The target is a bacterial HTH HARE-type domain-containing protein: MYAKTEAAYLILKDYKKPLHVREIIRIALANGMFETKGKTPELSLSASIYSENKLRTQKGESLRFCRIGKETWGLIEWGLEPIKPKVSKWVRRG

The starting binder is a nanobody, numbered sequentially along its chain: QVQLVESGGGLVQVGGSLRLSCVVSGSVSYLFIMGWYRQAPGKRREMVADIVSSGYAVYAGSVKGRFTISRDNAKKTSYLQMNNVKPEDTGVYYCRLLYGGPYWGQGTQVTVSS

The site comprises the target's helical residues Y9, L10, I11, K13, D14, Y15, I27, A30 and N31, with Y2, K16 and M33 in loops. Nothing here is measured; structures and outcomes are all computed. Each step mutates the best design so far, the template, and is compared with it.

We begin in CDR2 with V52L and S53R. V52 rests on target L10 and D14, and S53 hydrogen-bonds to D14 through side chain and backbone. Predicted binding goes up, making this the template. L52 lies against target L10 and K13, while R53 only grazes D14. With hydrogen bonds lost, the contacts don't readily explain the gain.

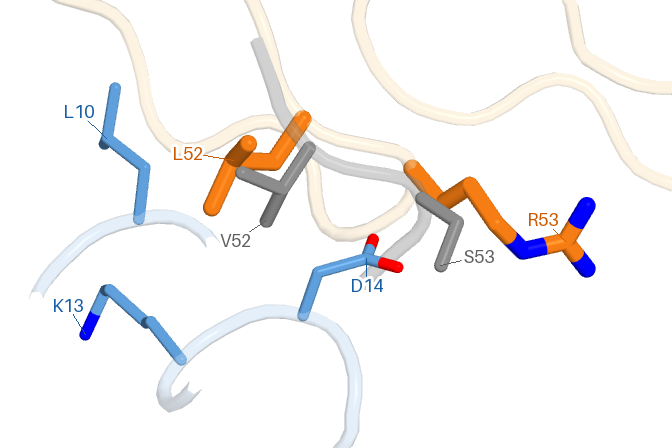
V52L and S53R beside target L10, K13 and D14, with old side chains gray, new ones orange and target residues blue. In every panel, a dashed line is a polar contact in that particular model; only those that persist from model to model count as bonds in the text.

Next come Y30R and F32N in CDR1 and G100A in CDR3. Y30 hydrogen-bonds to target D14, F32 touches I11, D14 and N31, and the G100 backbone bonds to N31. With these introduced, predicted binding is greatly weakened. No reliable pose emerges; losing the phenyl ring's packing is one plausible cause.

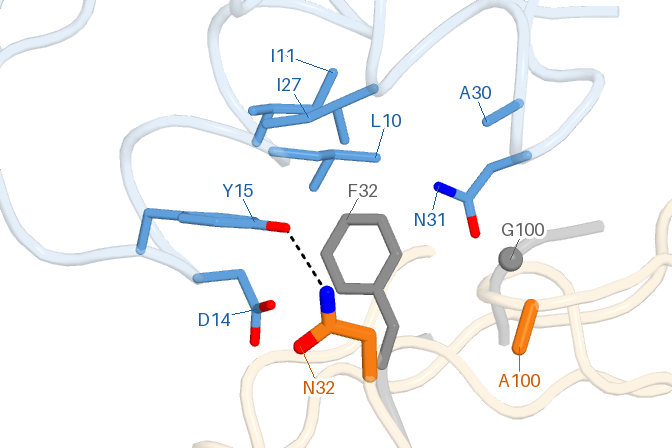
F32N and G100A near target I11, D14, I27 and N31.

Y56M and G101Y replace a CDR2 ring lying on target Y9, L10 and K13 and a glycine whose backbone bonds to target A30 and N31. The modelled binder plausibly binds far worse. Its placement is uncertain, but methionine lacks the flat aromatic face, and tyrosine may crowd a close backbone approach.

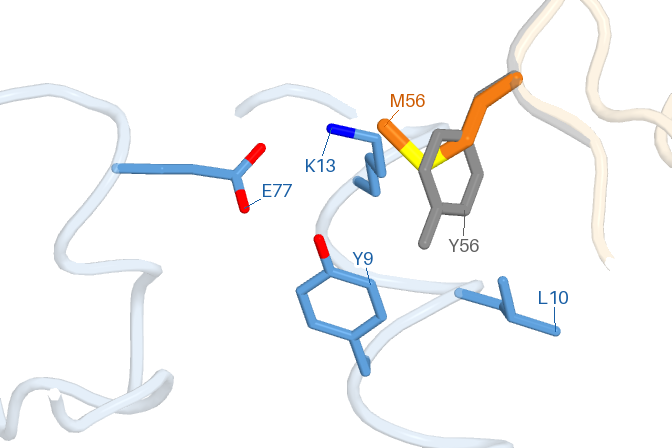
Y56M, overlaid on the template's pose, near target Y9, L10 and K13.

L52F, L98F and G101T alter that glycine and two leucines, L52 on target L10 and K13 and L98 on target N31 and M33. The predicted effect is a reduction in binding. The pose shifts: F52 meets target L10 and M33, F98 meets A30, N31 and G32, and T101 finds no stable partner. Binder R96 loses its bond to target Y2. The added bulk probably forces a poorer fit.

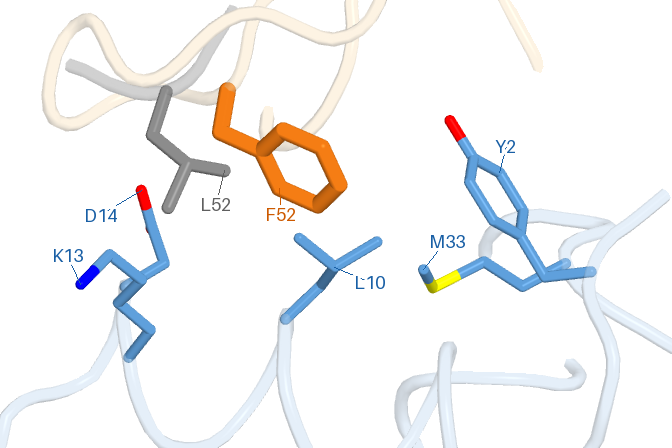
L52F among target Y2, L10, K13, D14 and M33.

R96S, L98D and P102L all fall in CDR3, where R96 bonds to target Y2, L98 touches N31 and M33, and P102 leans on N31. The prediction places this variant far below the template. It has no dependable pose. Serine probably cannot reach target Y2, and aspartate is a poor partner for methionine.

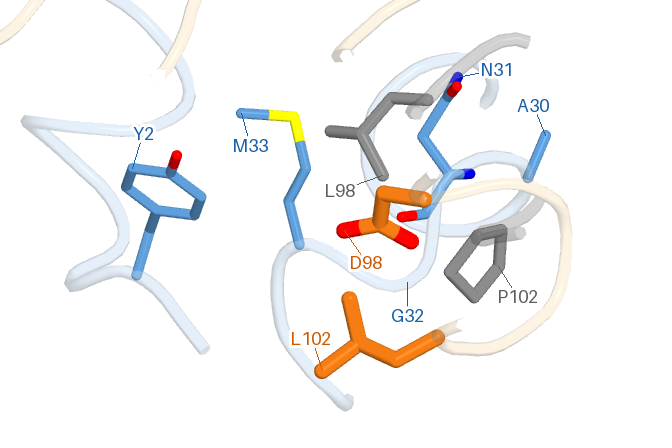
L98D and P102L near target Y2, N31 and M33.

Y30G, G100D and G101L change the tyrosine bonded to target D14 and both glycines bonded to target N31. Predicted binding drops steeply. The complex is too uncertain to read, though glycines often allow loop conformations that other residues resist.

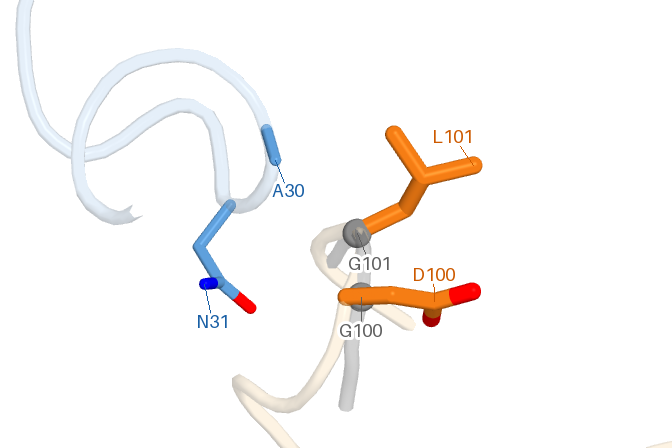
G101L and G100D, overlaid on the template's pose, beside target A30 and N31.

L98Q and Y99M affect the leucine on target N31 and M33 and its neighbour, whose backbone bonds to N31. In the model, they weaken binding severely. No clear pose forms, perhaps because polar glutamine replaces a nonpolar contact.

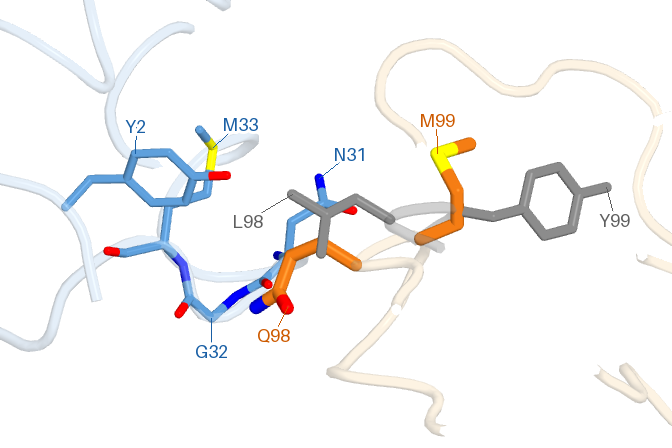
L98Q and Y99M, overlaid on the template's pose, near target N31 and M33.

With Y30V and L52N, we change the hydrogen-bond partner of target D14 and the leucine on target L10 and K13. The binder is expected to bind far worse. The model cannot place it reliably; valine cannot make that side-chain bond, and asparagine presumably suits target L10 poorly.

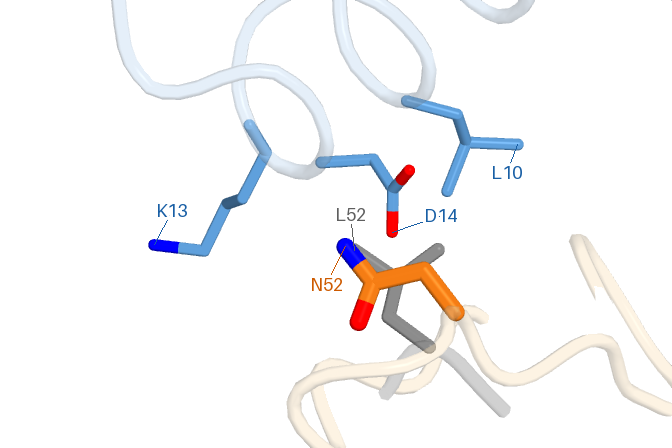
L52N beside target L10, K13 and D14.

Y30R, L52V and G100N revisit those two positions and a glycine whose backbone bonds to target N31. The computed effect is an improvement, and all three are carried forward. R30 forms a salt bridge with target D14, V52 touches L10, K13 and D14, and N100 keeps the backbone bond. Binder F32 adds target I27 and M33, and the R53 backbone bonds to D14. Charge pairing may help, though no mutation is isolated. Y30R alone now seems unlikely to explain the second step.

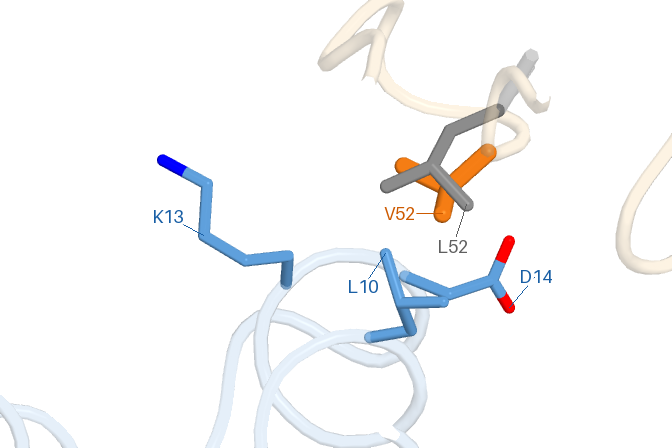
L52V beside target L10, K13 and D14.

D50I, V52L and Y56I span CDR2, where D50 bonds to and lies against target Y2, V52 touches L10, K13 and D14, and Y56 covers Y9, L10 and K13. The variant is predicted to fall far below the template. It lacks a credible pose. An earlier template tolerated L52, so suspicion falls on the lost carboxylate or ring.

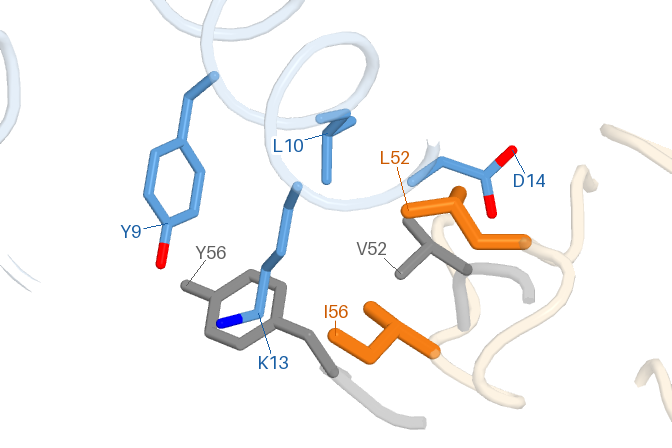
V52L and Y56I near target Y9, L10, K13 and D14.

D50N and L98V neutralize the aspartate bonded to target Y2 and shorten the leucine on target N31 and M33. Predicted binding is sharply down. Without a trustworthy pose, either conservative-looking change could be responsible.

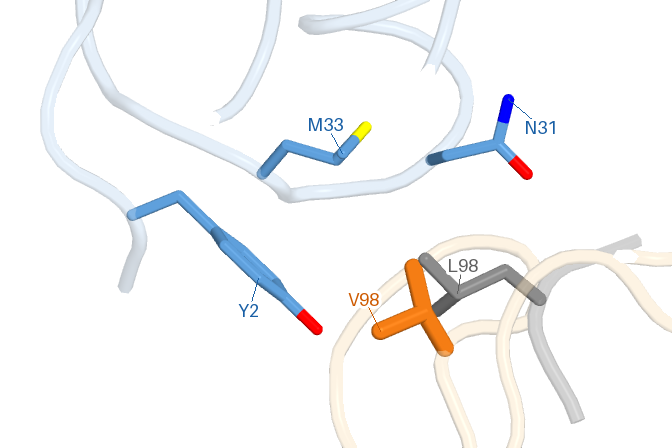
L98V near target Y2, N31 and M33.

Y56K and L98P replace the ring on target Y9, L10 and K13 and the same CDR3 leucine. Modelled binding is greatly weakened. No pose is convincing; lysine may be repelled by target K13, and proline could distort the loop.

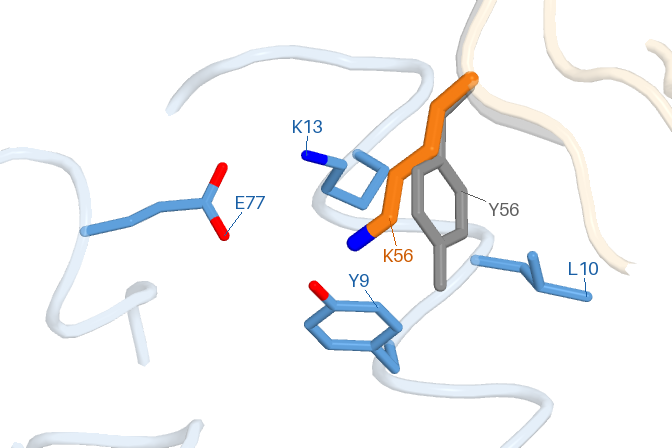
Y56K, overlaid on the template's pose, near target Y9, L10 and K13.

S54T changes a CDR2 serine that bonds to the backbone of target K13 and touches K16. The binder plausibly binds better, by prediction, and becomes the template. T54 keeps both contacts and adds target D14. Its extra methyl group probably supplies packing while the hydroxyl stays available for bonding.

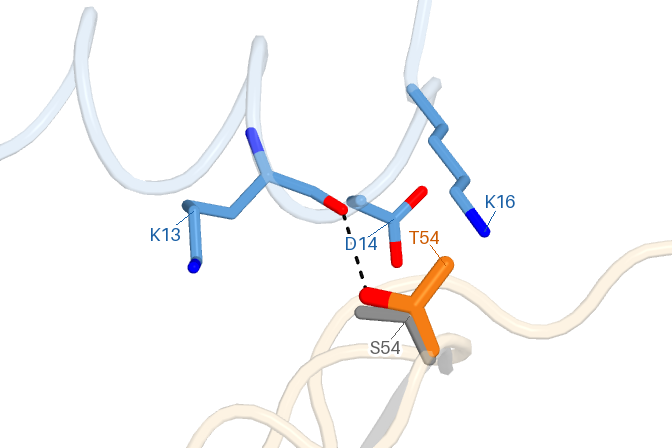
S54T beside target K13, D14 and K16.

Y56W enlarges the ring on target Y9, L10 and K13. The predicted effect is reduced binding. W56 touches the same residues, and binder R53 even gains a salt bridge with target D14, so the contacts don't explain the loss.

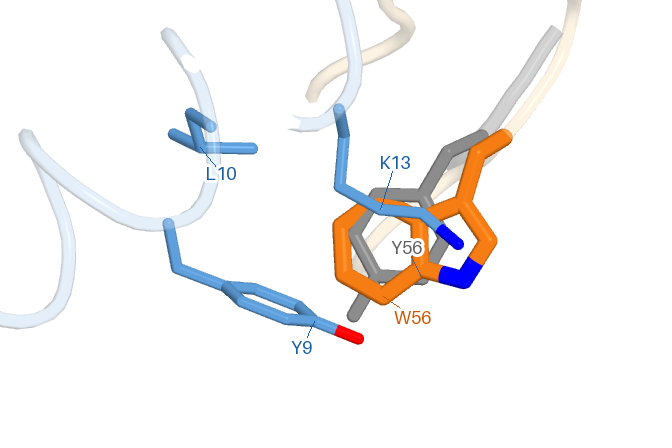
Y56W against target Y9, L10 and K13.

Y56D and N100L change that tyrosine and the asparagine whose backbone bonds to target N31. The prediction puts the pair below the template. L100 keeps the bond, while D56 trades the ring's packing for a salt bridge with target K16. Binder R53 pairs with target D14, but R30 loses D14 and Y15, and F32 loses I11. The new charge pairs apparently don't repay these losses.

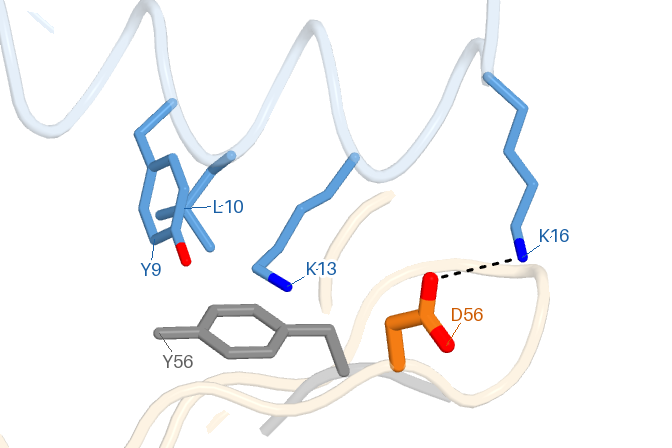
Y56D near target Y9, L10, K13 and K16.

V52S, R96Y and N100F alter the valine on target L10, K13 and D14, the arginine bonded to Y2 and the asparagine bonded to N31. Predicted binding falls heavily. The pose is unresolved; serine offers less nonpolar surface, and the new rings may fit poorly.

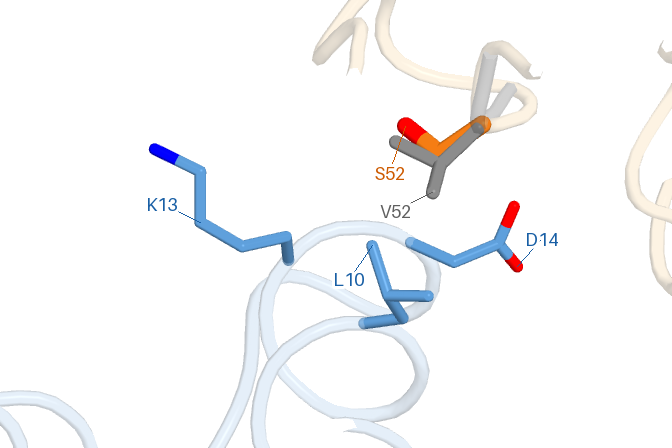
V52S, overlaid on the template's pose, beside target L10, K13 and D14.

L98V, on its own, shortens the leucine on target N31 and M33. In the prediction, binding is greatly weakened. V98 touches N31 but no longer reaches M33. The backbones of binder Y99 and G101 lose their existing bonds to target N31, although G101 gains one to its backbone. Leucine seems to position the whole loop, and its loss could by itself explain the earlier D50N and L98V result.

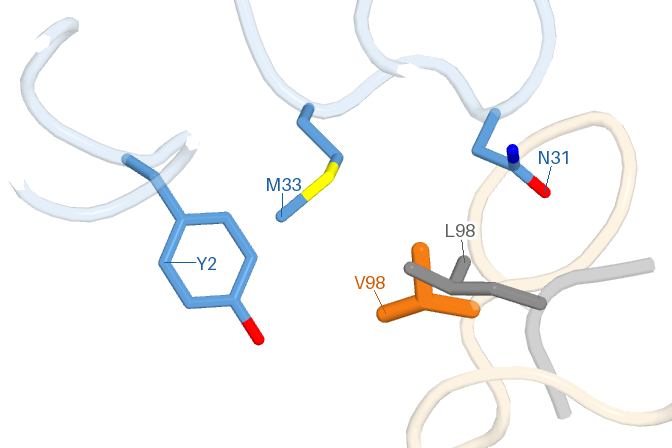
L98V beside target Y2, N31 and M33.

The best design carries Y30R, S53R, S54T and G100N, with valine restored at 52. Its modelled interface is confident, and it is predicted to bind far better than the start: QVQLVESGGGLVQVGGSLRLSCVVSGSVSRLFIMGWYRQAPGKRREMVADIVRTGYAVYAGSVKGRFTISRDNAKKTSYLQMNNVKPEDTGVYYCRLLYNGPYWGQGTQVTVSS

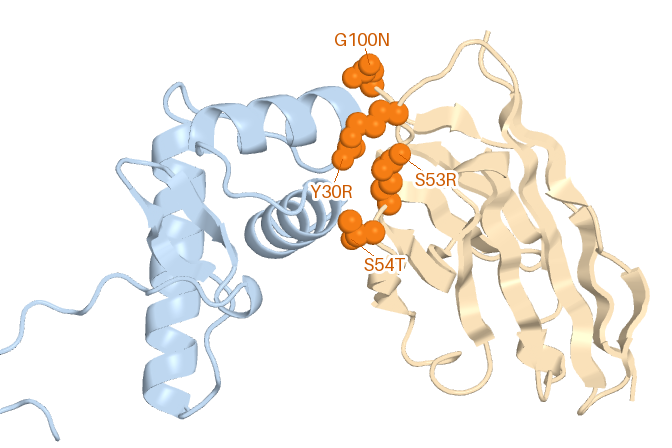
The final complex, target pale blue and binder pale orange, with side chains that differ from the start as orange spheres.

The predictions favor a binder that surrounds target D14, with arginine at 30 pairing with its charge, the backbone at 53 bonding to it and threonine at 54 packing alongside. The nonpolar surface is best met by F32 across target I11, Y15, I27 and M33, I33 and valine or leucine at 52 on target L10, and Y56 over target Y9, L10 and K13. They also favor keeping D50 and R96 bonded to target Y2, leucine at 98 reaching target M33, and the backbone of 99 to 101 bonded to target N31, with glycine at 101.

The clearest things to avoid are valine at 98 and tryptophan at 56, each tested alone. Polar residues at 32, 52 or 98, nonaromatic ones at 56 and larger ones at 101 also look unfavorable, though that evidence comes only from combined mutations.